# Mutating a nanobody against phosphoglycerate mutase

Our target was phosphoglycerate mutase from Enterococcus: MTRFYFLRHGITEINEQRRFNGGRVDSPLTPEGIEQTKKLRPFFANLRFDTIYVSPQFRAQTTLQLAVNPNQYVVDERLREFYFGDWEGIPFEDVPKETRQLYRNHPEAFPTADYQMESYEEVFARGKAVVDELARRFPDGHVLIAGHGVHLTLLIQCLLGNGIADFRKDGLLPNASVTIVDYQLHTPQAQLIQWAITGK

We started from this nanobody, numbered sequentially rather than by an antibody scheme: QVQLVESGGGLVQPGGSLRLSCAASGFTFSSSIMSWVRQAPGEGFEWVSSIDYVGITQDGDSAKGRFTTSRDDAKNTLYLQMSNLQPEDTGVYYCATGPFSIYGLEFDSWGQGTQVTVSS

In silico complex, binder last:
């Protein structure tokens, strides 16, 4: 099996402002986000990875540099956060409560196309393509993927055998957290090793 | 109060070079993402480049291969080194910061801009 380590970026200004932090916006990590990210250094100090992949977005790359400071890594566009379309960067409260509840509670029924969003099927598919490629190249390896809350939570939950309807059942991954999954190419379900490790 | 002051613009011949500077104050520069944006005469804004506080850069299509973005945190200064300038690079160049969307060109704070004119 390939051991995947999924790192969600630290807290950003857009997160703190309670705005939609999607695939086409960016902001710096907050001072709290930087501190929390640095607390992951002891966890990573004892690990070696066969490869490291990261989202092109600054918040993910900055998190990777602060937590790991790798010699080599690959920037992959397929690891971008969910694209929120018309909602990119706007405050949560600017979206009507009923619409936000439908978005949050019924992702399988939410009309993403009406808001110029990516579909959840597309978002899962681009993450799955990365995972399958790396599982083929490193069938017994250790792989780090640095990315984003919605994308990684969706990807991990679907790898574990859940569906789009319930990918938020355990909440989104916390900021500055690592989730470990063992996955074998062409198997129906990955194995969860540890959920949402944070620095302490 | 956030202040961004661009300088180093001017008239240059095609193929020439310019170095733009942006002096920043009123916020913690060393933990910011800084961006360059330009506006050609009669056109909308175009994102040129961004740099974060660990030195990671992202370049727009106009900047790739010709422009280099850098920062000096000790001087609270953002730089844009432009080379092989062409007439289509003519415009007002702005320094910007804060949470941003490069696709919407939305930034919390903008400077007043500096004029770059590329003409024979």
């Amino acid at each position: 099996m390939t051991r995947f380590y999924f790192l969600r970026h630290g807290i950003t200004e857009i997160n703190e402002q309670r705005r939609f932090n999607g695939g086409r916006v960016d902001s710096p990590l907050t001072p709290e986000g930087i501190e929390q990210t640095k607390k992951l250094r002891p966890f990573f100090a004892n690990l070696r990875f066969d490869t490291i992949y990261v989202s092109p977005q600054f918040r993910a790359q900055t998190t990777l540099q602060l937590a790991v400071n790798p010699n080599q890594y690959v920037v992959d566009e397929r690891l971008r956060e969910f694209y929120f379309g018309d909602w990119e960067g706007i405050p949560f409260e600017d979206v009507p409560k009923e619409t936000r509840q439908l978005y949050r509670n019924h992702p399988e029924a939410f009309p993403t196309a009406d808001y110029q969003m990516e579909s959840y099927e597309e978002v899962f598919a681009r993450g799955k393509a990365v995972v399958d490629e790396l599982a083929r190249r490193f069938p017994d390896g250790h792989v780090l993927i640095a990315g984003h809350g919605v994308h990684l939570t969706l990807l991990i939950q679907c790898l574990l055998g859940n569906g789009i309807a319930d990918f938020r059942k355990d909440g989104l991954l916390p900021n500055a957290s690592v989730t470990i999954v063992d996955y074998q190419l062409h198997t129906p379900q990955a194995q969860l090793i540890q959920w949402a490790i944070t620095g302490k | 109060q956030v202040q961004l002051v661009e300088s180093g613009g001017g008239l240059v011949q095609p193929g020439g070079s310019l170095r733009l500077s942006c002096a920043a104050s009123g916020f913690t520069f060393s933990s910011s993402i800084m961006s360059w944006v330009r506006q050609a005469p009669g056109e909308g804004f175009e994102w040129v480049s961004s740099i974060d506080y660990v030195g990671i850069t992202q370049d727009g299509d106009s900047a790739k291969g010709r422009f280099t973005t850098s920062r000096d945190d000790a001087k609270n200064t953002l730089y844009l080194q432009m080379s092989n300038l062409q007439p289509e690079d003519t415009g007002v160049y702005y320094c910007a910061t804060g949470p941003f969307s490069i696709y919407g060109l939305e930034f919390d704070s903008w400077g007043q801009g500096t004029q770059v004119t590329v003409s024979s």

Every structure and binding effect described here was computed, and none was measured.

## Ile56Thr and Phe100His

Let's begin with two hydrophobic binder residues turned polar. Ile56, in CDR2, lay against the target's Phe58 and Gln61. Phe100, in CDR3, touched target Phe58 and Asp26, sharing a backbone hydrogen bond with the latter.

Predicted binding was far weaker, so the starting sequence remained our working design. The variant could not be placed reliably, perhaps because target Phe58 needed nonpolar cover.

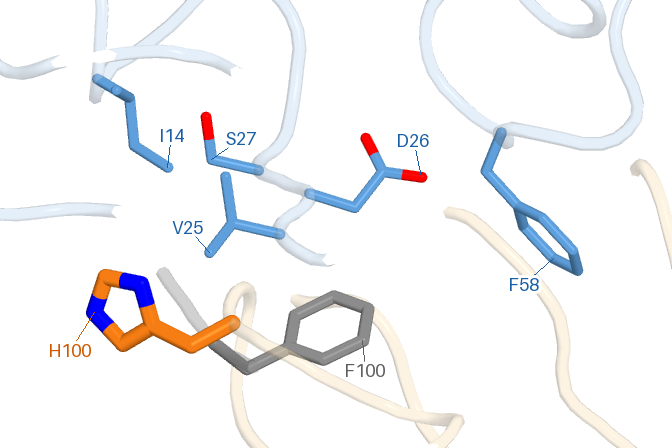
Phe100His near target Asp26 and Phe58, with the old side chain gray, the new one orange and target residues blue. Each close-up shows one of several predicted models, with close polar atoms joined by dashes; a bond that most other predictions lack is treated as absent in the text.

## Gln58Ala and Pro99Gly

The binder's Gln58, in CDR2, hydrogen-bonded to the backbone of target Pro56 and touched target Phe58. Pro99, in CDR3, rested on target Ile14 and Ser27.

This variant was predicted to bind far worse, with no dependable binding geometry. Losing a hydrogen bond and loosening CDR3 could both have contributed.

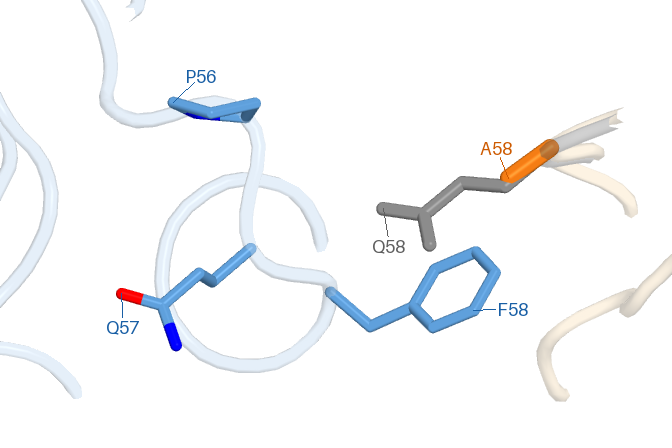
Gln58Ala, overlaid on the earlier pose, with target Pro56 and Phe58.

## Ser31Arg, Val54Ile and Ser101Tyr

Here all three side chains grew. Ser31, in CDR1, grazed target Pro28; Val54, in CDR2, touched target Thr62; and Ser101, in CDR3, hydrogen-bonded to the backbone of target Arg24.

Together, the mutations were expected to enhance affinity, and this became the working design. Ile54 reached target Gln65 as well as Thr62, while Tyr101 lay against target Glu88 and hydrogen-bonded to its backbone. Arg31 made only glancing contact, and binder Pro99 lost its packing. Greater reach may have helped, though no mutation was tested alone.

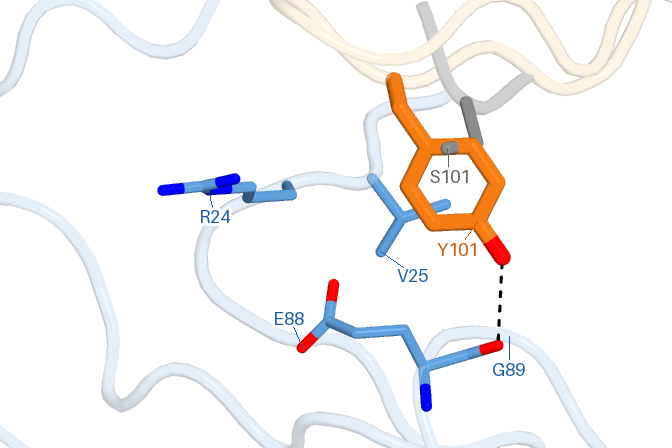
Ser101Tyr with target Arg24 and Glu88.

## Ile33Val and Ile54Pro

Ile33, in CDR1, sat against target Ser27, Pro28 and Phe58, while Ile54 met the target helix at Thr62 and Gln65.

Predicted binding became much weaker, and no trustworthy complex emerged. Valine may have left a gap, or proline may have distorted CDR2.

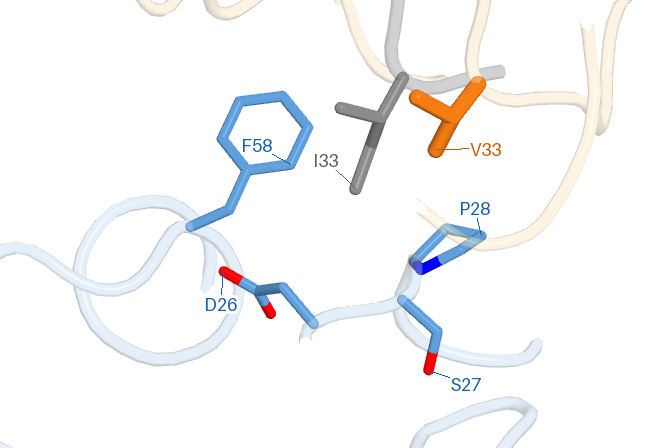
Ile33Val beside target Ser27, Pro28 and Phe58.

## Asp52Asn and Tyr101Ile

Asp52, in CDR2, touched target Phe58 and hydrogen-bonded to target Thr62. Tyr101 engaged target Glu88.

The variant was predicted to bind about equally well, and the working design stayed. Asn52 preserved both interactions, suggesting that the charge was dispensable. Ile101 traded Glu88 for target Val25, possibly an even exchange.

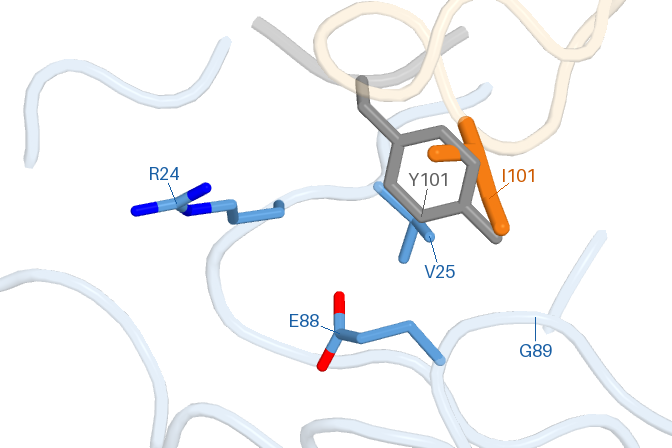
Tyr101Ile with target Val25 and Glu88.

## Ile33Phe and Asp52Asn

Asp52Asn returned, at the position touching target Phe58 and Thr62. This time it came with an aromatic replacement for Ile33, the neighbor of target Ser27, Pro28 and Phe58.

Predicted binding was stronger, and both mutations were carried forward. Phe33 added target Asp26 to the old contacts, while Asn52 behaved as aspartate had. Elsewhere, Arg31 gained a salt bridge to target Glu13, and Tyr103 reached target Val25. The binder's Tyr53 left target Ile34 and Thr62 and hydrogen-bonded to the backbone of target Leu29. The larger ring may have reseated the interface, although its effect was not isolated.

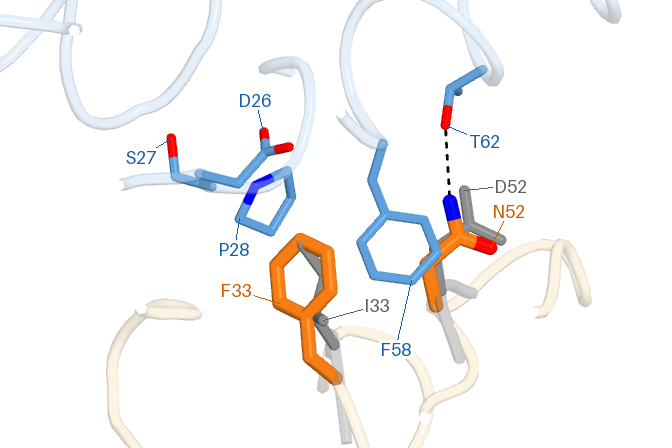
Ile33Phe and Asp52Asn with target Asp26, Pro28, Phe58 and Thr62.

## Arg31Lys, Phe100Tyr and Tyr101Ile

In the new working design, Arg31 held target Glu13 and the Leu29 backbone. CDR3 had changed partners: Phe100 now touched target Ile14 and Ser27, while Tyr101 lay on target Asp26 and Phe58, pairing backbones with Asp26.

The three mutations were expected to reduce affinity sharply. Tyr100 kept its packing and Ile101 its backbone bond, but Lys31 found no lasting partner and binder Tyr103 lost several contacts. Lysine may have been unable to reproduce arginine's branched hydrogen bonding, despite sharing its charge.

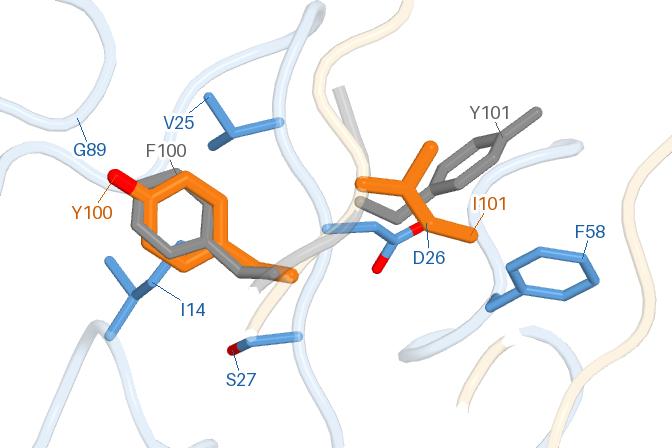
Phe100Tyr and Tyr101Ile with target Ile14, Asp26, Ser27 and Phe58.

## Tyr53His and Phe100Tyr

Tyr53, in CDR2, rested on target Pro28 and bonded to the neighboring Leu29 backbone. Phe100 touched target Ile14 and Ser27.

This pair was predicted to bind worse. His53 kept only Pro28, and Tyr100 only Ile14. The cost could have come from the lost contacts or from bringing a hydroxyl to a nonpolar patch.

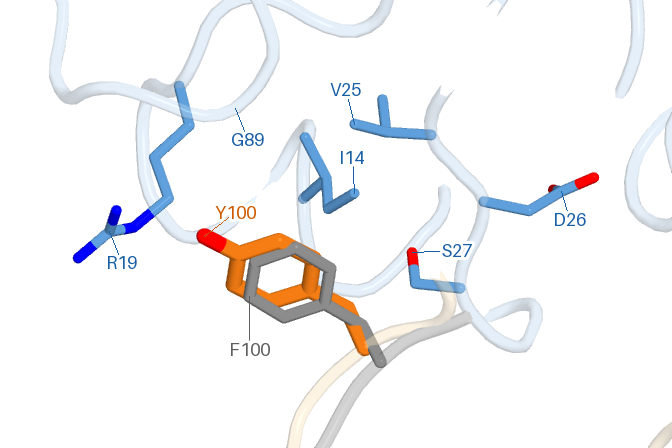
Phe100Tyr near target Ile14, Val25 and Ser27.

## Ile54Leu and Ile102Val

Now consider two conservative mutations. Ile54 touched target Thr62, and Ile102, in CDR3, brushed target Arg24 and Val25.

Predicted binding was far weaker. Yet Leu54 still met Thr62, Val102 still grazed Arg24, and binder Phe100 even gained target Val25. The contacts did not explain the loss.

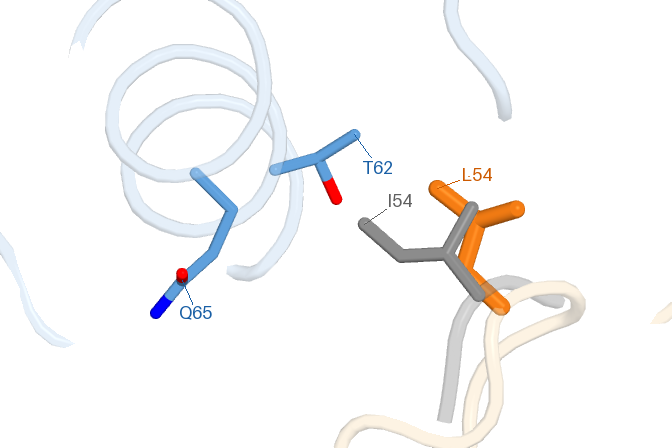
Ile54Leu beside target Thr62 and Gln65.

## Arg31Trp and Ser50Tyr

Aromatic rings replaced Arg31, the partner of target Glu13 and Leu29, and Ser50, a small CDR2 residue against target Phe58.

The variant was predicted to bind much worse, and its placement was uncertain. Tryptophan could not supply the salt bridge, and tyrosine may have crowded Phe58.

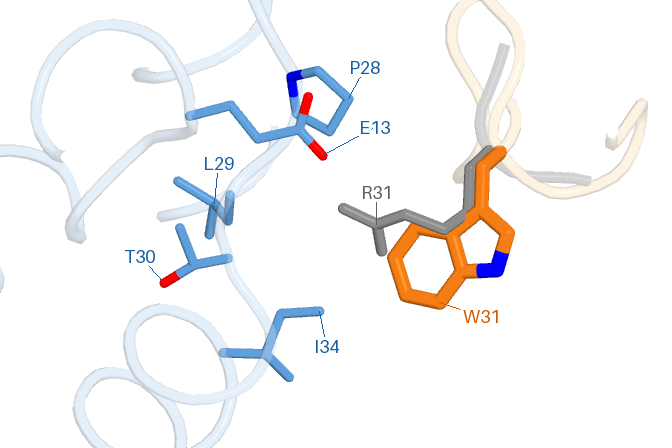
Arg31Trp, overlaid on the earlier pose, with target Glu13 and Leu29.

## Asn52Arg and Ile102Val

Asn52 lay against target Phe58 and hydrogen-bonded to target Thr62, while Ile102 only skimmed target Arg24 and Val25.

These mutations were expected to reduce affinity greatly, and they yielded no reliable complex. Arginine was plausibly too long for the site. But notice that both variants containing Ile102Val fared badly, so valine may have shared the blame.

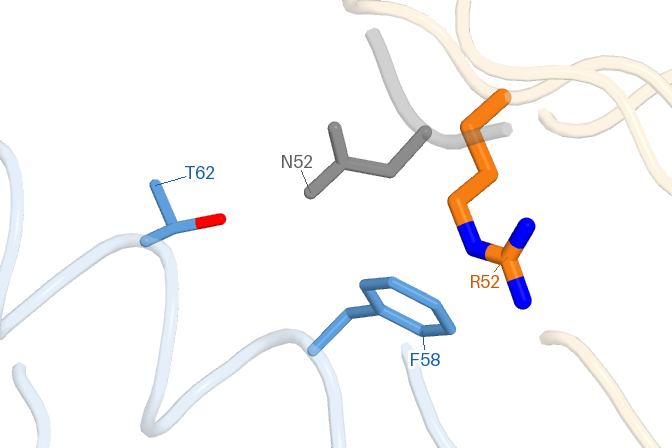
Asn52Arg with target Phe58 and Thr62.

## Asn52Asp and Tyr53His

Position 52, beside target Phe58 and Thr62, went back to aspartate. Histidine again replaced Tyr53, which contacted target Pro28 and Leu29.

Predicted binding was essentially unchanged, and neither mutation was kept. Asp52 preserved its contacts, while His53 retained Pro28 without the Leu29 hydrogen bond. That bond therefore looked dispensable, casting suspicion on Phe100Tyr in the earlier pairing.

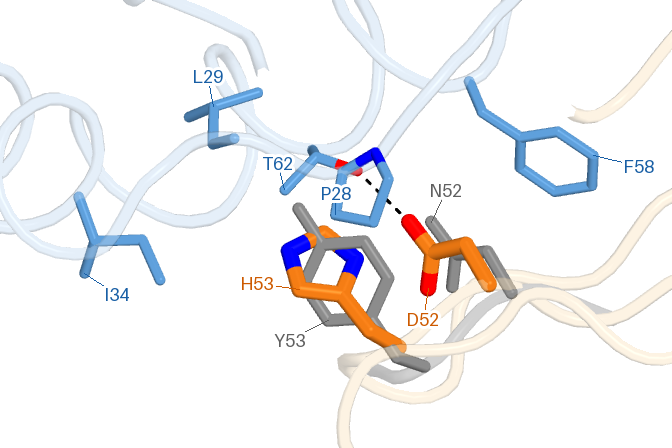
Asn52Asp and Tyr53His with target Pro28, Leu29, Phe58 and Thr62.

## Phe33Asn and Gln58Phe

Phe33 spanned target Asp26, Ser27, Pro28 and Phe58. The binder's Gln58 touched that same phenylalanine and bonded to the backbone of target Pro56.

The result was far weaker predicted binding, without a convincing arrangement of the two proteins. Asparagine probably covered too little surface, and a phenyl ring could not replace glutamine's hydrogen bond.

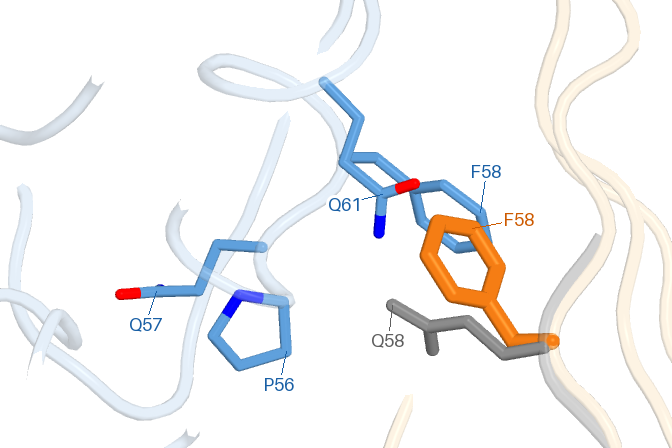
Gln58Phe, overlaid on the earlier pose, with target Pro56 and Phe58.

## Ile54Trp and Phe100Ile

One side chain grew and another shrank: Ile54, against target Thr62, and Phe100, against target Ile14 and Ser27.

This variant was predicted to bind far worse. Its contacts could not be assigned, but tryptophan may have crowded the target helix, or isoleucine may have lacked phenylalanine's reach.

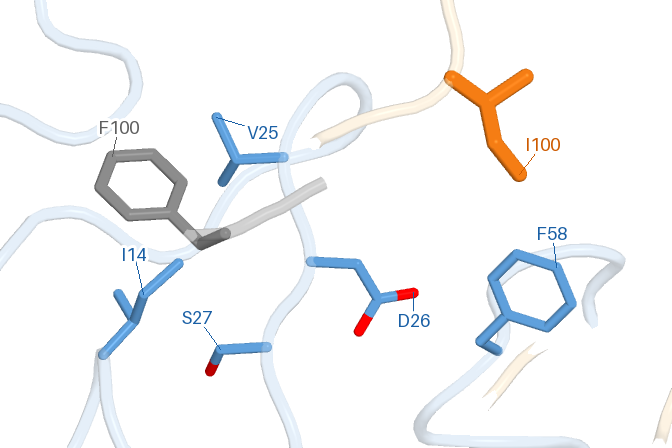
Phe100Ile, overlaid on the earlier pose, with target Ile14 and Ser27.

## Ile51Asp and Tyr103Gln

Ile51, in CDR2, scarcely met target Phe58. Tyr103, in CDR3, lay across target Arg24, Val25, Asp26 and Gln57, with hydrogen bonds to Asp26 and the backbones of target Arg24 and Phe58.

Predicted binding was much weaker, and no clear binding mode remained. Glutamine probably could not sustain tyrosine's network, while aspartate may have disturbed the nanobody's own packing.

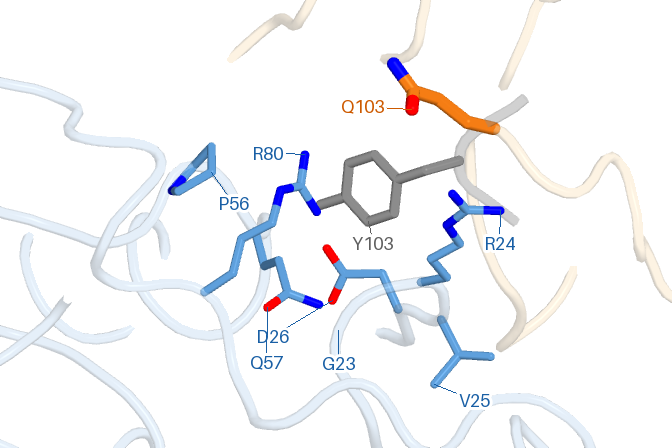
Tyr103Gln among target Arg24, Val25, Asp26 and Gln57.

## Ile56Ser and Ile102Glu

Two isoleucines became polar here. Ile56 covered target Phe58, Gln61 and Gln65, and Ile102 lightly touched target Arg24 and Val25.

The pair was expected to reduce affinity severely, and the modelled complex was unreliable. As with threonine earlier, serine at position 56 may have left the helix poorly covered, though the new charge at 102 could also have mattered.

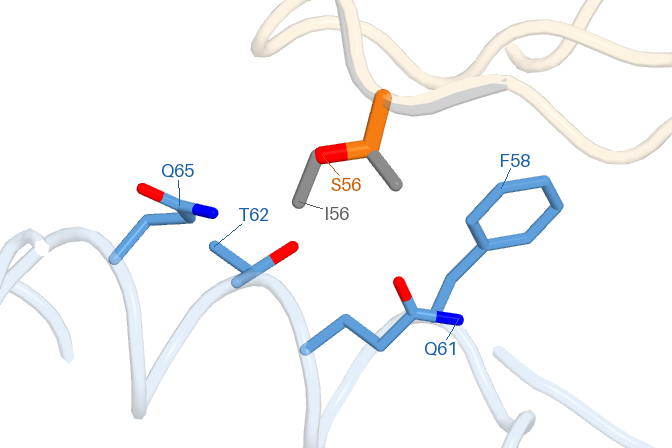
Ile56Ser, overlaid on the earlier pose, with target Phe58, Gln61 and Gln65.

## Tyr53His and Leu105Gly

Tyr53, on target Pro28 and bonded to the Leu29 backbone, again became histidine. Glycine replaced Leu105, a CDR3 residue with no persistent target contact.

This variant was predicted to bind far better and became the working design. His53 kept only Pro28, and Gly105 made no lasting contact. However, Phe100 gained target Val25 and Gly89, and Tyr103 gained packing against target Phe58. Since earlier variants containing His53 had brought no improvement, glycine may have let CDR3 settle more closely, but it was never tested alone.

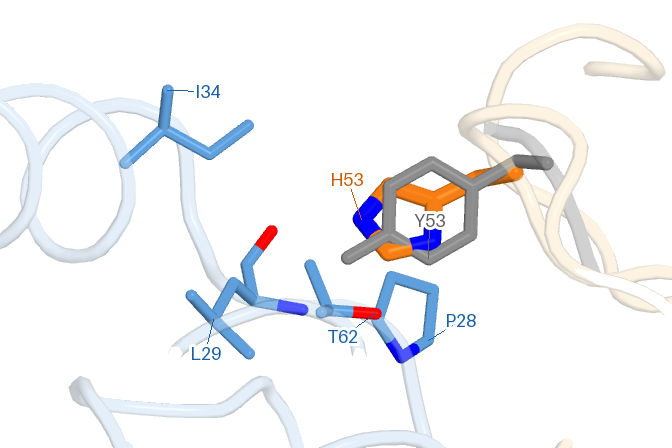
Tyr53His beside target Pro28 and Leu29.

## What the predictions favored

That last variant was the best overall, predicted to bind far better than the starting nanobody. It carried Ser31Arg, Ile33Phe, Asp52Asn, Tyr53His, Val54Ile, Ser101Tyr and Leu105Gly.

Its sequence was: QVQLVESGGGLVQPGGSLRLSCAASGFTFSRSFMSWVRQAPGEGFEWVSSINHIGITQDGDSAKGRFTTSRDDAKNTLYLQMSNLQPEDTGVYYCATGPFYIYGGEFDSWGQGTQVTVSS

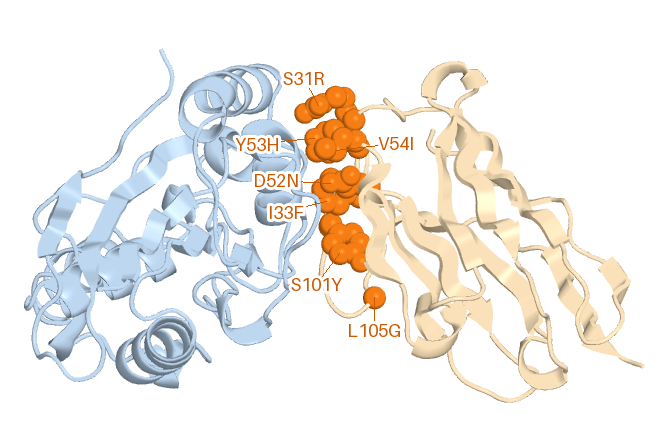
The final complex, with the target pale blue, the binder pale orange and side chains that differ from the start as orange spheres.

So what did this target want? The predictions favored surrounding its Phe58 with the binder's aromatic Phe33, Tyr101 and Tyr103, hydrophobic Ile56 and small Ser50. Along the target helix, they favored isoleucine at binder position 54 and a short hydrogen-bonding residue, asparagine or aspartate, at 52. Either histidine or tyrosine at 53 could cover target Pro28.

Around that core, they favored Arg31 for target Glu13, Gln58 for the backbone of target Pro56, and Phe100 for target Ile14 and Val25. The two CDR3 tyrosines gripped the target loop around Asp26, perhaps helped by glycine at binder position 105.

Because mutations came in groups, the warnings remained tentative. The predictions disfavored small polar residues at binder position 56, smaller side chains at 33, bulky ones at 50, 52 or 54, and replacement of Arg31, Gln58, Phe100, Tyr103 or even the lightly engaged Ile102.